# Side-chain mutations in a minibinder against a chagasin domain protein

The target is the proteinase inhibitor I42 chagasin domain-containing protein from Paenibacillus.

Target sequence: MIISIEEKDNGKILRLKKGEAFQITLLENASTGYTWLEEIVSEKNVVLLEKEDYVGNHTVIGGSGVRAWTYTANEAGQRKVRFHYQRPWLQEAVKSFEITVIVI

Starting binder sequence: QEKIDRFEPGDYGAYVIKDGQTYYVKSARREPDGKAQITFRNENDEEIIVEPISDKKIRFIFESGSTVEVDIQ

Predicted structure:
């Protein structure tokens, strides 16, 4: 079973056993040039990114889509999974998303 | 010698055009201090890595290891 995490879950603590999976889905309007950037962390082995997908229509002006990241709990520990919504060549994010994952 | 045909935000999202092929964002990462690295990929799984250097300059990194720096407006 894959645990589903969405924008409403911002700030949550997710507790997992090794081998459990979760998917984060966040809205992204590709027509604006904004995209979600995952923040690099030192505890990257606590959960492993298995898959990243974007579901949207690149040919539809003003269309929105969903970017999804699927992770698997890999090592005992704690990791913050954080994303920033920005144009990639600018430093300032217009919004952010994070959860804290604890693996036992 | 590698060349970039086009790079700009478009109506349908950021993309890169090289050798007539369109590359879309596959993944994007940033450090806490704001340094970012974006991987673009085309339909043939060829990749181009883009690194913003400043608010007006970006670096393209190709699979060959060669790089190109371009000014943006």
């Amino acid at each position: 079973m894959i645990i589903s995490i969405e924008e409403k879950d911002n700030g949550k603590i997710l507790r997992l056993k090794k081998g459990e999976a979760f998917q984060i889905t966040l809205l992204e309007n590709a027509s604006t040039g904004y995209t979600w950037l995952e923040e690099i962390v030192s505890e990257k082995n606590v959960v492993l990114l298995e898959k990243e997908d974007y579901v949207g229509n690149h040919t539809v002006i003003g269309g929105s889509g969903v970017r999804a990241w699927t992770y698997t709990a890999n090592e005992a520990g704690q990791r913050k999974v954080r994303f920033h919504y920005q144009r990639p060549w600018l430093q300032e994010a217009v919004k952010s998303f994070e959860i804290t994952v604890i693996v036992i | 010698q590698e060349k970039i045909d086009r790079f700009e935000p478009g109506d349908y999202g950021a993309y890169v055009i090289k050798d007539g092929q369109t590359y879309y964002v596959k993944s994007a990462r940033r450090e806490p201090d704001g340094k970012a690295q974006i991987t673009f990929r085309n339909e043939n799984d060829e990749e181009i890595i883009v690194e913003p250097i400043s608010d007006k300059k970006i670096r393209f990194i190709f699979e060959s290891g060669s790089t190109v720096e371009v000014d943006i407006q």

All structures and outcomes here are computed predictions, and none has been confirmed by experiment.

## 1. R30I+P52Q

Of the starting design and the R30I+P52Q variant, the variant is predicted to bind far better, and it becomes the parent. Like the arginine it replaces, binder Ile30 packs against target Leu37 and forms backbone hydrogen bonds with Glu38 and Ile40. It trades contacts with target His84, Gln86 and Gln91 for packing against Glu39. Binder Gln52 stays against target Trp89 and adds a hydrogen bond to Gln91, which proline's side chain cannot make. Either mutation could drive the gain.

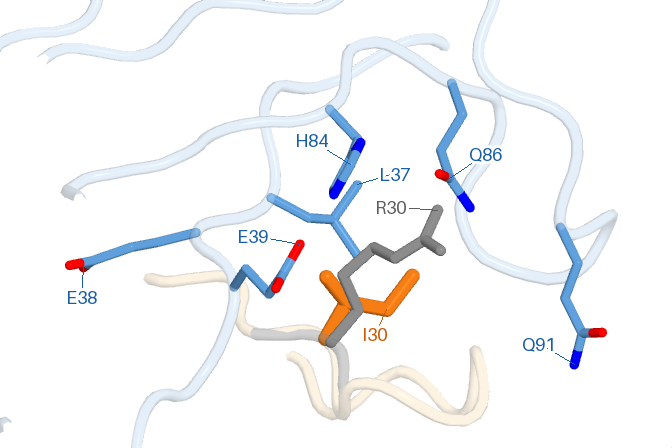
R30I (old side chain gray, new orange) with target Leu37, Glu38, Glu39, His84, Gln86 and Gln91 (blue). Dashes in these pictures mark polar contacts in a single prediction; a bond that most other predictions lack is treated as absent in the text.

## 2. K26Y+Q37Y

The predicted outcome of K26Y+Q37Y is a large loss of binding, so the parent stays. Binder Lys26 only grazes target Glu52 and Arg67, and binder Gln37 has no lasting contact. The variant cannot be placed reliably on the target, a result these sparse contacts do not explain.

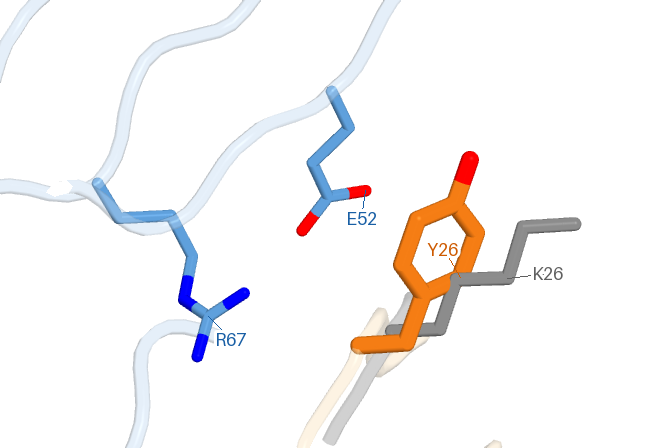
K26Y with target Glu52 and Arg67.

## 3. I30T+P32V

In the prediction, I30T+P32V appears to compromise binding severely, leaving no dependable complex. Threonine keeps the branched shape of binder Ile30 but puts a hydroxyl beside target Leu37, which may weaken nonpolar packing. Binder Pro32 merely brushes target Ile40, though replacing it could loosen its loop.

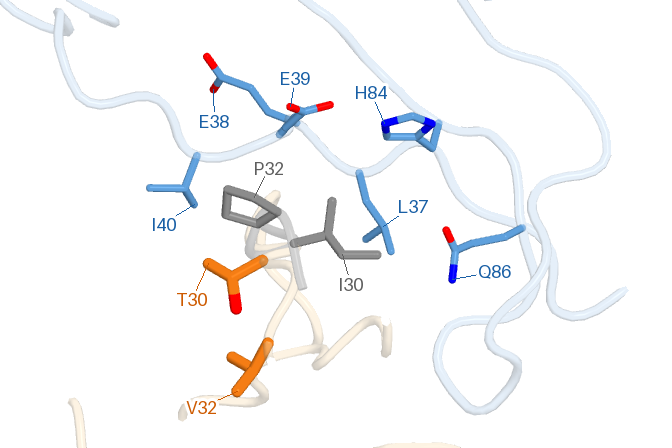
I30T+P32V with target Leu37, Glu38, Glu39, Ile40, His84 and Gln86.

## 4. P32E+A36F

The computed consequence of P32E+A36F is weakened binding. Binder Glu32 rests more fully on target Ile40 than proline does, and binder Phe36 reaches target Pro88 as well as alanine's partner, Trp89. However, binder Gly13 loses its backbone hydrogen bond to Trp89, and binder Arg29 its salt bridges to target Glu38 and Glu52. The added packing apparently fails to repay these losses.

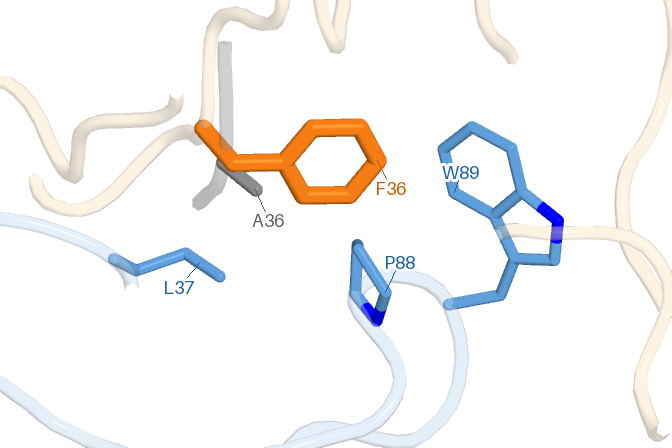
A36F with target Leu37, Pro88 and Trp89.

## 5. Y15F+V50A

If Y15F+V50A were made, binding would be expected to improve, and this variant becomes the parent. Binder Tyr15 hydrogen-bonds to the backbone of target Ala30 and Ser31, whereas Phe15 lacks the hydroxyl and holds no consistent contact in this round. Binder Ala50 touches target Trp89, as valine does. The contacts leave the gain unexplained.

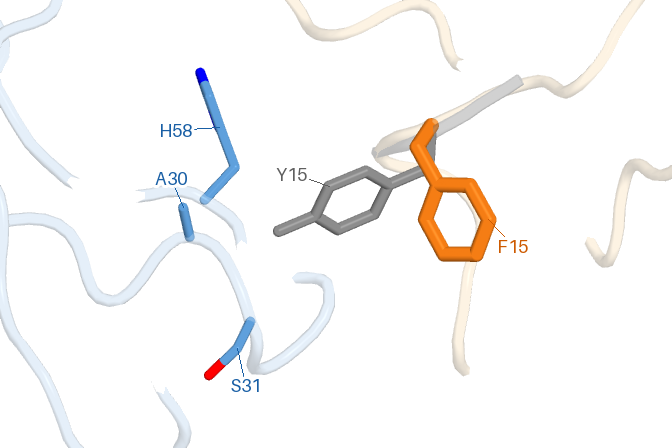
Y15F with target Ala30, Ser31 and His58.

## 6. D11Y+Q52L

Between the parent and the D11Y+Q52L variant, the better predicted binder is the parent. Binder Asp11 forms a salt bridge with target Arg87, while the uncharged Tyr11 only skims target Thr32 and Gly33. Binder Leu52 keeps glutamine's contact with target Trp89 and also meets Gln91, but its side chain cannot hydrogen-bond. Losing either polar group may contribute.

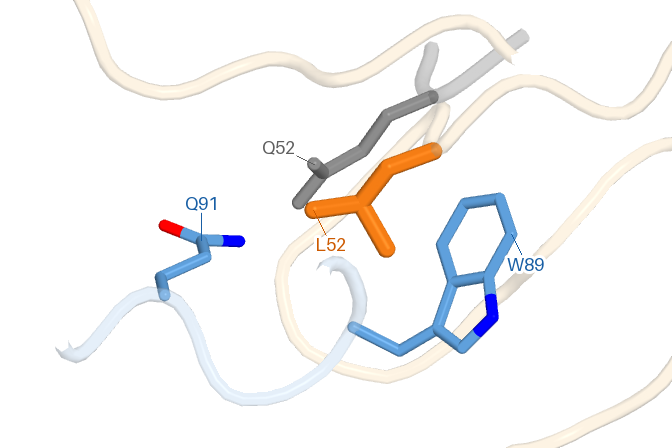
Q52L with target Trp89 and Gln91.

## 7. I30P+F40K

The modelled outcome of I30P+F40K is a large loss of binding, with no trustworthy placement. Proline lacks an amide hydrogen, so it probably disrupts the backbone pairing of binder position 30 with target Glu38 and Ile40. Binder Lys40 also puts a charge where an aromatic ring lies against target Trp89 in the parent.

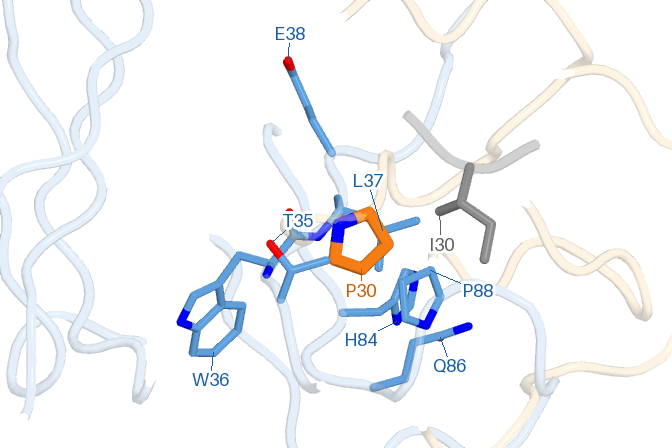
I30P, laid onto the parent's pose, with target Thr35, Trp36, Leu37, Glu38, His84, Gln86 and Pro88.

## 8. S27Y+A28F

By computation, S27Y+A28F appears to impair binding greatly, and no clear complex emerges. Binder Ser27 scarcely reaches target Glu52, but binder Ala28 sits against target Leu37 and pairs its backbone with Glu38. A phenyl ring there may force the paired strands apart.

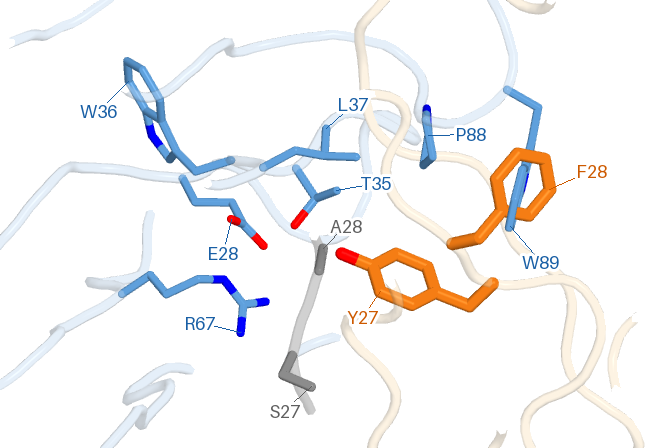
S27Y+A28F, laid onto the parent's pose, with target residues including Thr35, Trp36, Leu37 and Arg67.

## 9. I30L+D33P

The predicted consequence of I30L+D33P is much weaker binding. The binder shifts, and its Leu30 keeps none of isoleucine's contacts with target Leu37 through Ile40. Binder Pro9 and Gly13 also let go of target Trp89. Leucine's different branching may fit poorly, or proline may distort the binder loop at position 33, which has no stable target contact before or after.

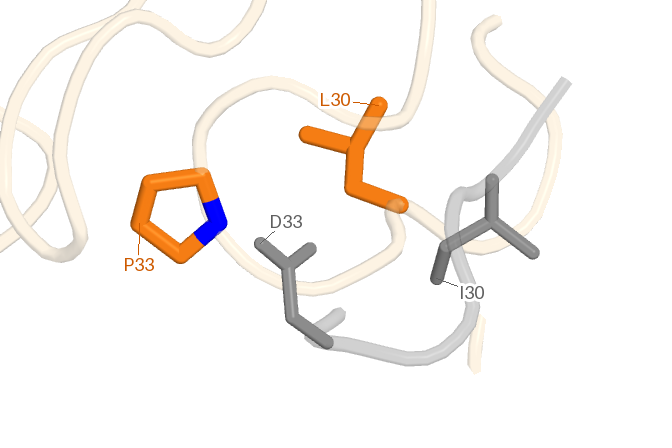
I30L+D33P, with the parent laid onto the new pose and no target residue close enough to draw.

## 10. A36F+D45N

With A36F+D45N, binding would be expected to weaken. Binder position 45 makes no regular target contact in either form. Binder Phe36 again adds target Pro88 to its Trp89 contact, and binder Gly13 again loses its hydrogen bond. The parallel with round 4 suggests that the ring crowds this target loop.

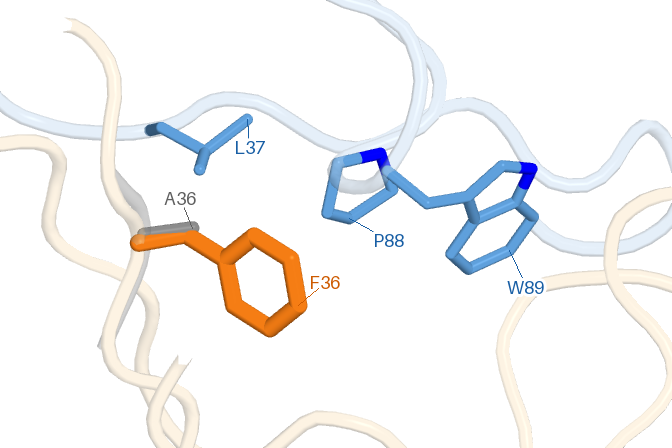
A36F with target Leu37, Pro88 and Trp89.

## 11. G13M+S27H

Of the parent and the G13M+S27H variant, the parent is predicted to bind far better. The variant's position on the target is uncertain. Binder Gly13 bonds through its backbone to target Trp89, a close approach that a side chain might obstruct. Histidine, replacing binder Ser27 near target Glu52, may also contribute.

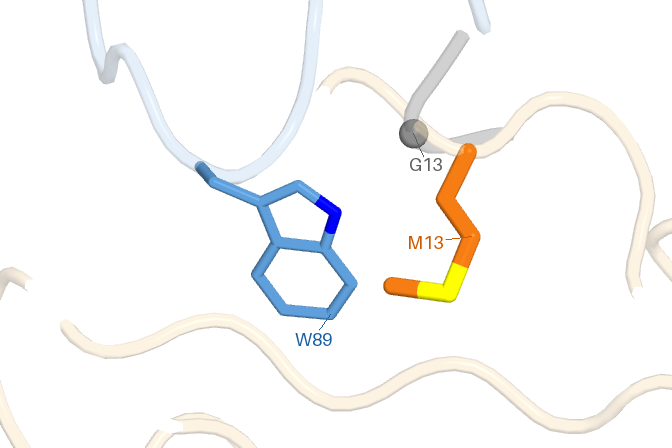
G13M with target Trp89.

## 12. G13F+Y24T

The computed outcome of G13F+Y24T is a steep loss of binding. Binder Phe13 lies against target His58 and Thr59 instead of bonding to Trp89, while binder Thr24 retains tyrosine's contact with His58. The salt bridge from binder Asp11 to target Arg87 also disappears. This fits a need for glycine at position 13, though neither mutation is isolated.

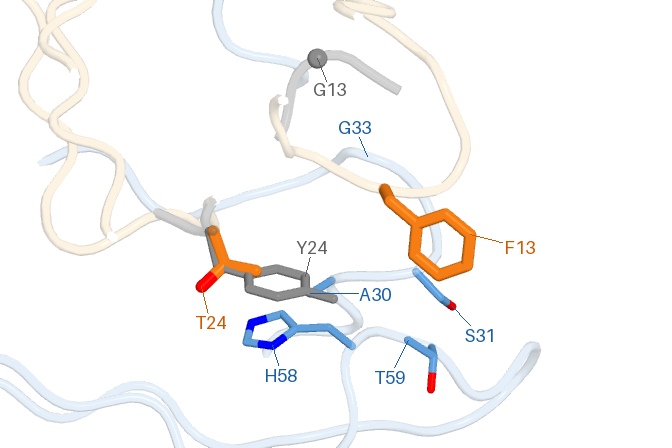
G13F+Y24T, with the parent laid onto the new pose, beside target Ala30, Ser31, Gly33, His58 and Thr59.

## 13. V25F+A28F

As modelled, V25F+A28F appears to damage binding badly, giving no credible arrangement. Binder Val25 packs against target Thr35 and Arg67 and makes a backbone hydrogen bond to the latter, while binder Ala28 meets target Leu37 and Glu38. Two rings are probably too bulky for this closely held strand.

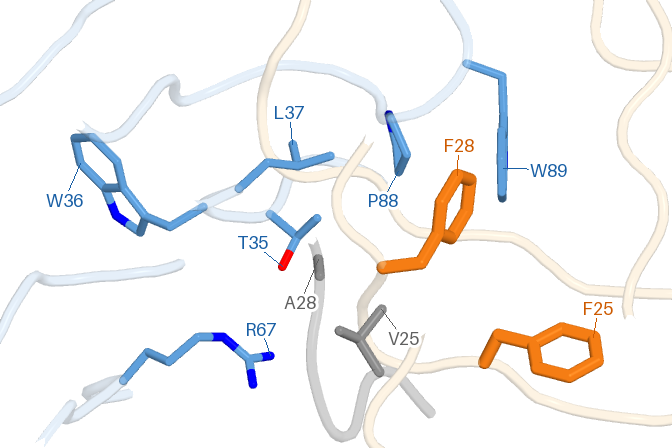
V25F+A28F, laid onto the parent's pose, with target Thr35, Trp36, Leu37, Arg67, Pro88 and Trp89.

## 14. P9L+A14F

The expected consequence of P9L+A14F is sharply weakened binding. Binder Leu9 keeps proline's contact with target Trp89, while position 14 moves from target Gly33 to Thr35 and Pro88. Binder Phe7 and Gly13 both lose Trp89, suggesting that the larger side chains displace the binder loop.

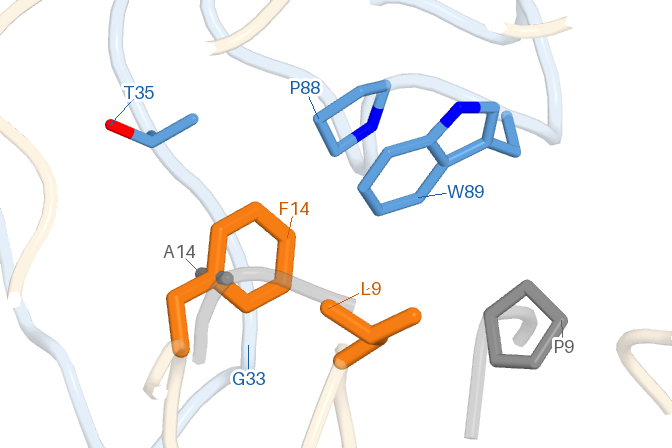
P9L+A14F with target Gly33, Thr35, Pro88 and Trp89.

## 15. A28M+I58M

If A28M+I58M were made, predicted binding would fall steeply. No reliable complex is obtained. In the parent, binder Ala28 touches target Leu37, and binder Ile58 touches target Trp89. Even flexible methionine may be too large at position 28, although every enlargement there comes with a second mutation.

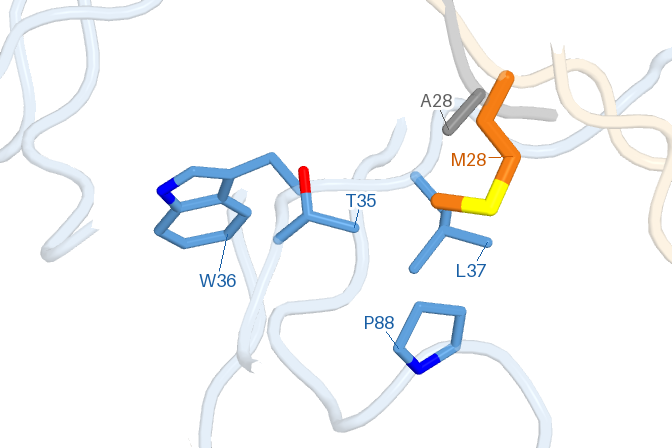
A28M, laid onto the parent's pose, with target Thr35, Trp36, Leu37 and Pro88.

## 16. F7L+E31T

Between the parent and the F7L+E31T variant, the better predicted binder is the variant, which becomes the parent. Binder Leu7 touches target Trp89 more lightly than phenylalanine does, and binder position 31 still only grazes target Ile40. Binder Pro9 moves from Trp89 to target Thr32 and Gly33, and binder Tyr12 gains target Leu90. This resettling of the loop may outweigh the lost salt bridge between binder Asp11 and target Arg87.

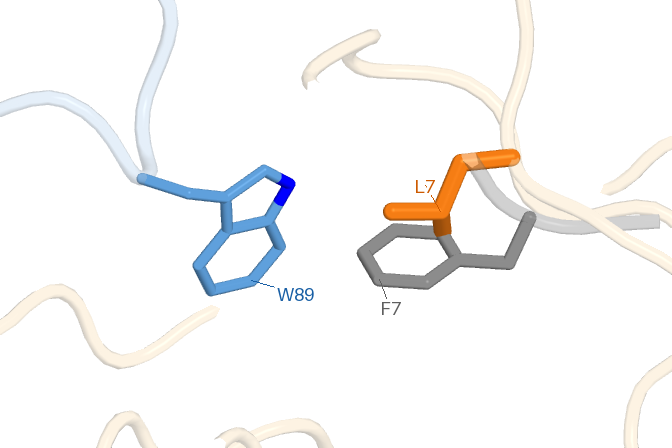
F7L with target Trp89.

## 17. L7A+I58E

The predicted outcome of L7A+I58E is a large loss of binding. Binder Ala7 no longer reaches target Trp89, and binder Pro9 and Tyr12 lose their new contacts. Binder Glu58 keeps isoleucine's contact with Trp89 and adds a hydrogen bond, but burying a carboxylate there may cost more than that bond returns.

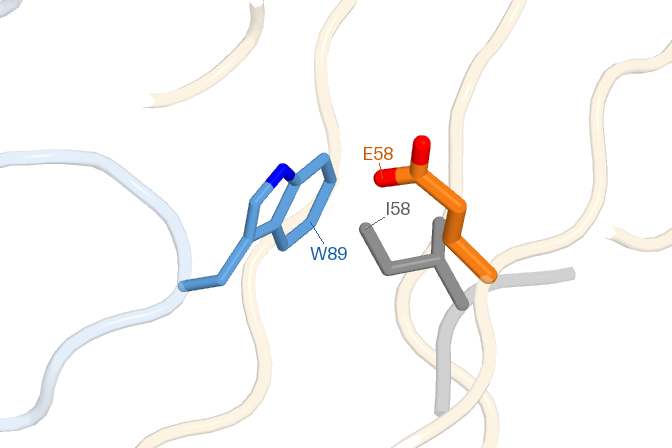
I58E with target Trp89.

## What the predictions favor

The best design comes from round 16. It carries F7L+Y15F+R30I+E31T+V50A+P52Q and is predicted to bind far better than the start, with a confidently modelled interface.

Final binder sequence: QEKIDRLEPGDYGAFVIKDGQTYYVKSARITPDGKAQITFRNENDEEIIAEQISDKKIRFIFESGSTVEVDIQ

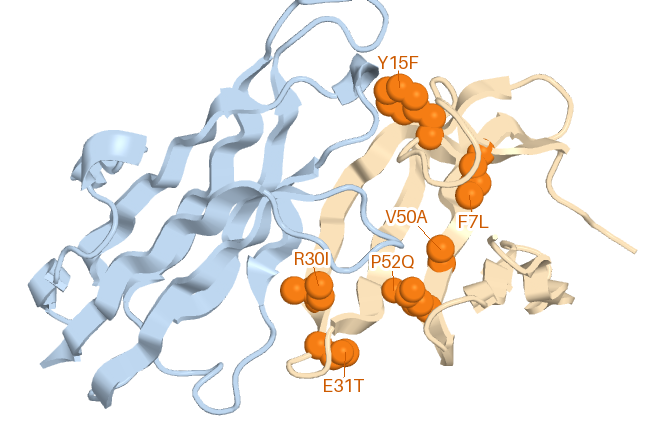
The final complex, with the target pale blue, the binder pale orange and side chains that differ from the start as orange spheres.

Because mutations come in pairs, preferences at single positions are inferences. The predictions favor a binder strand paired with the backbone of target Glu38 and Ile40. On it, small Ala28 and branched Ile30 lie against target Leu37, Arg29 bridges target Glu38 and Glu52, and Val25 holds target Arg67.

They also favor a mostly nonpolar pocket for target Trp89, built from binder Ala36, Ile38, Phe40, Ala50 and Ile58, with hydrogen bonds from Gly13 and Gln52. Compact binder Pro9 and Ala14 suit the surface around target Gly33. In the final model, the rings of binder Phe15 and Tyr24 both meet target His58.

The predictions disfavor bulk at binder positions 13, 28 and 36, and less certainly at 14, 25 and 27. They also weigh against threonine, proline or leucine at position 30, and against charge at positions 40 and 58 beside target Trp89.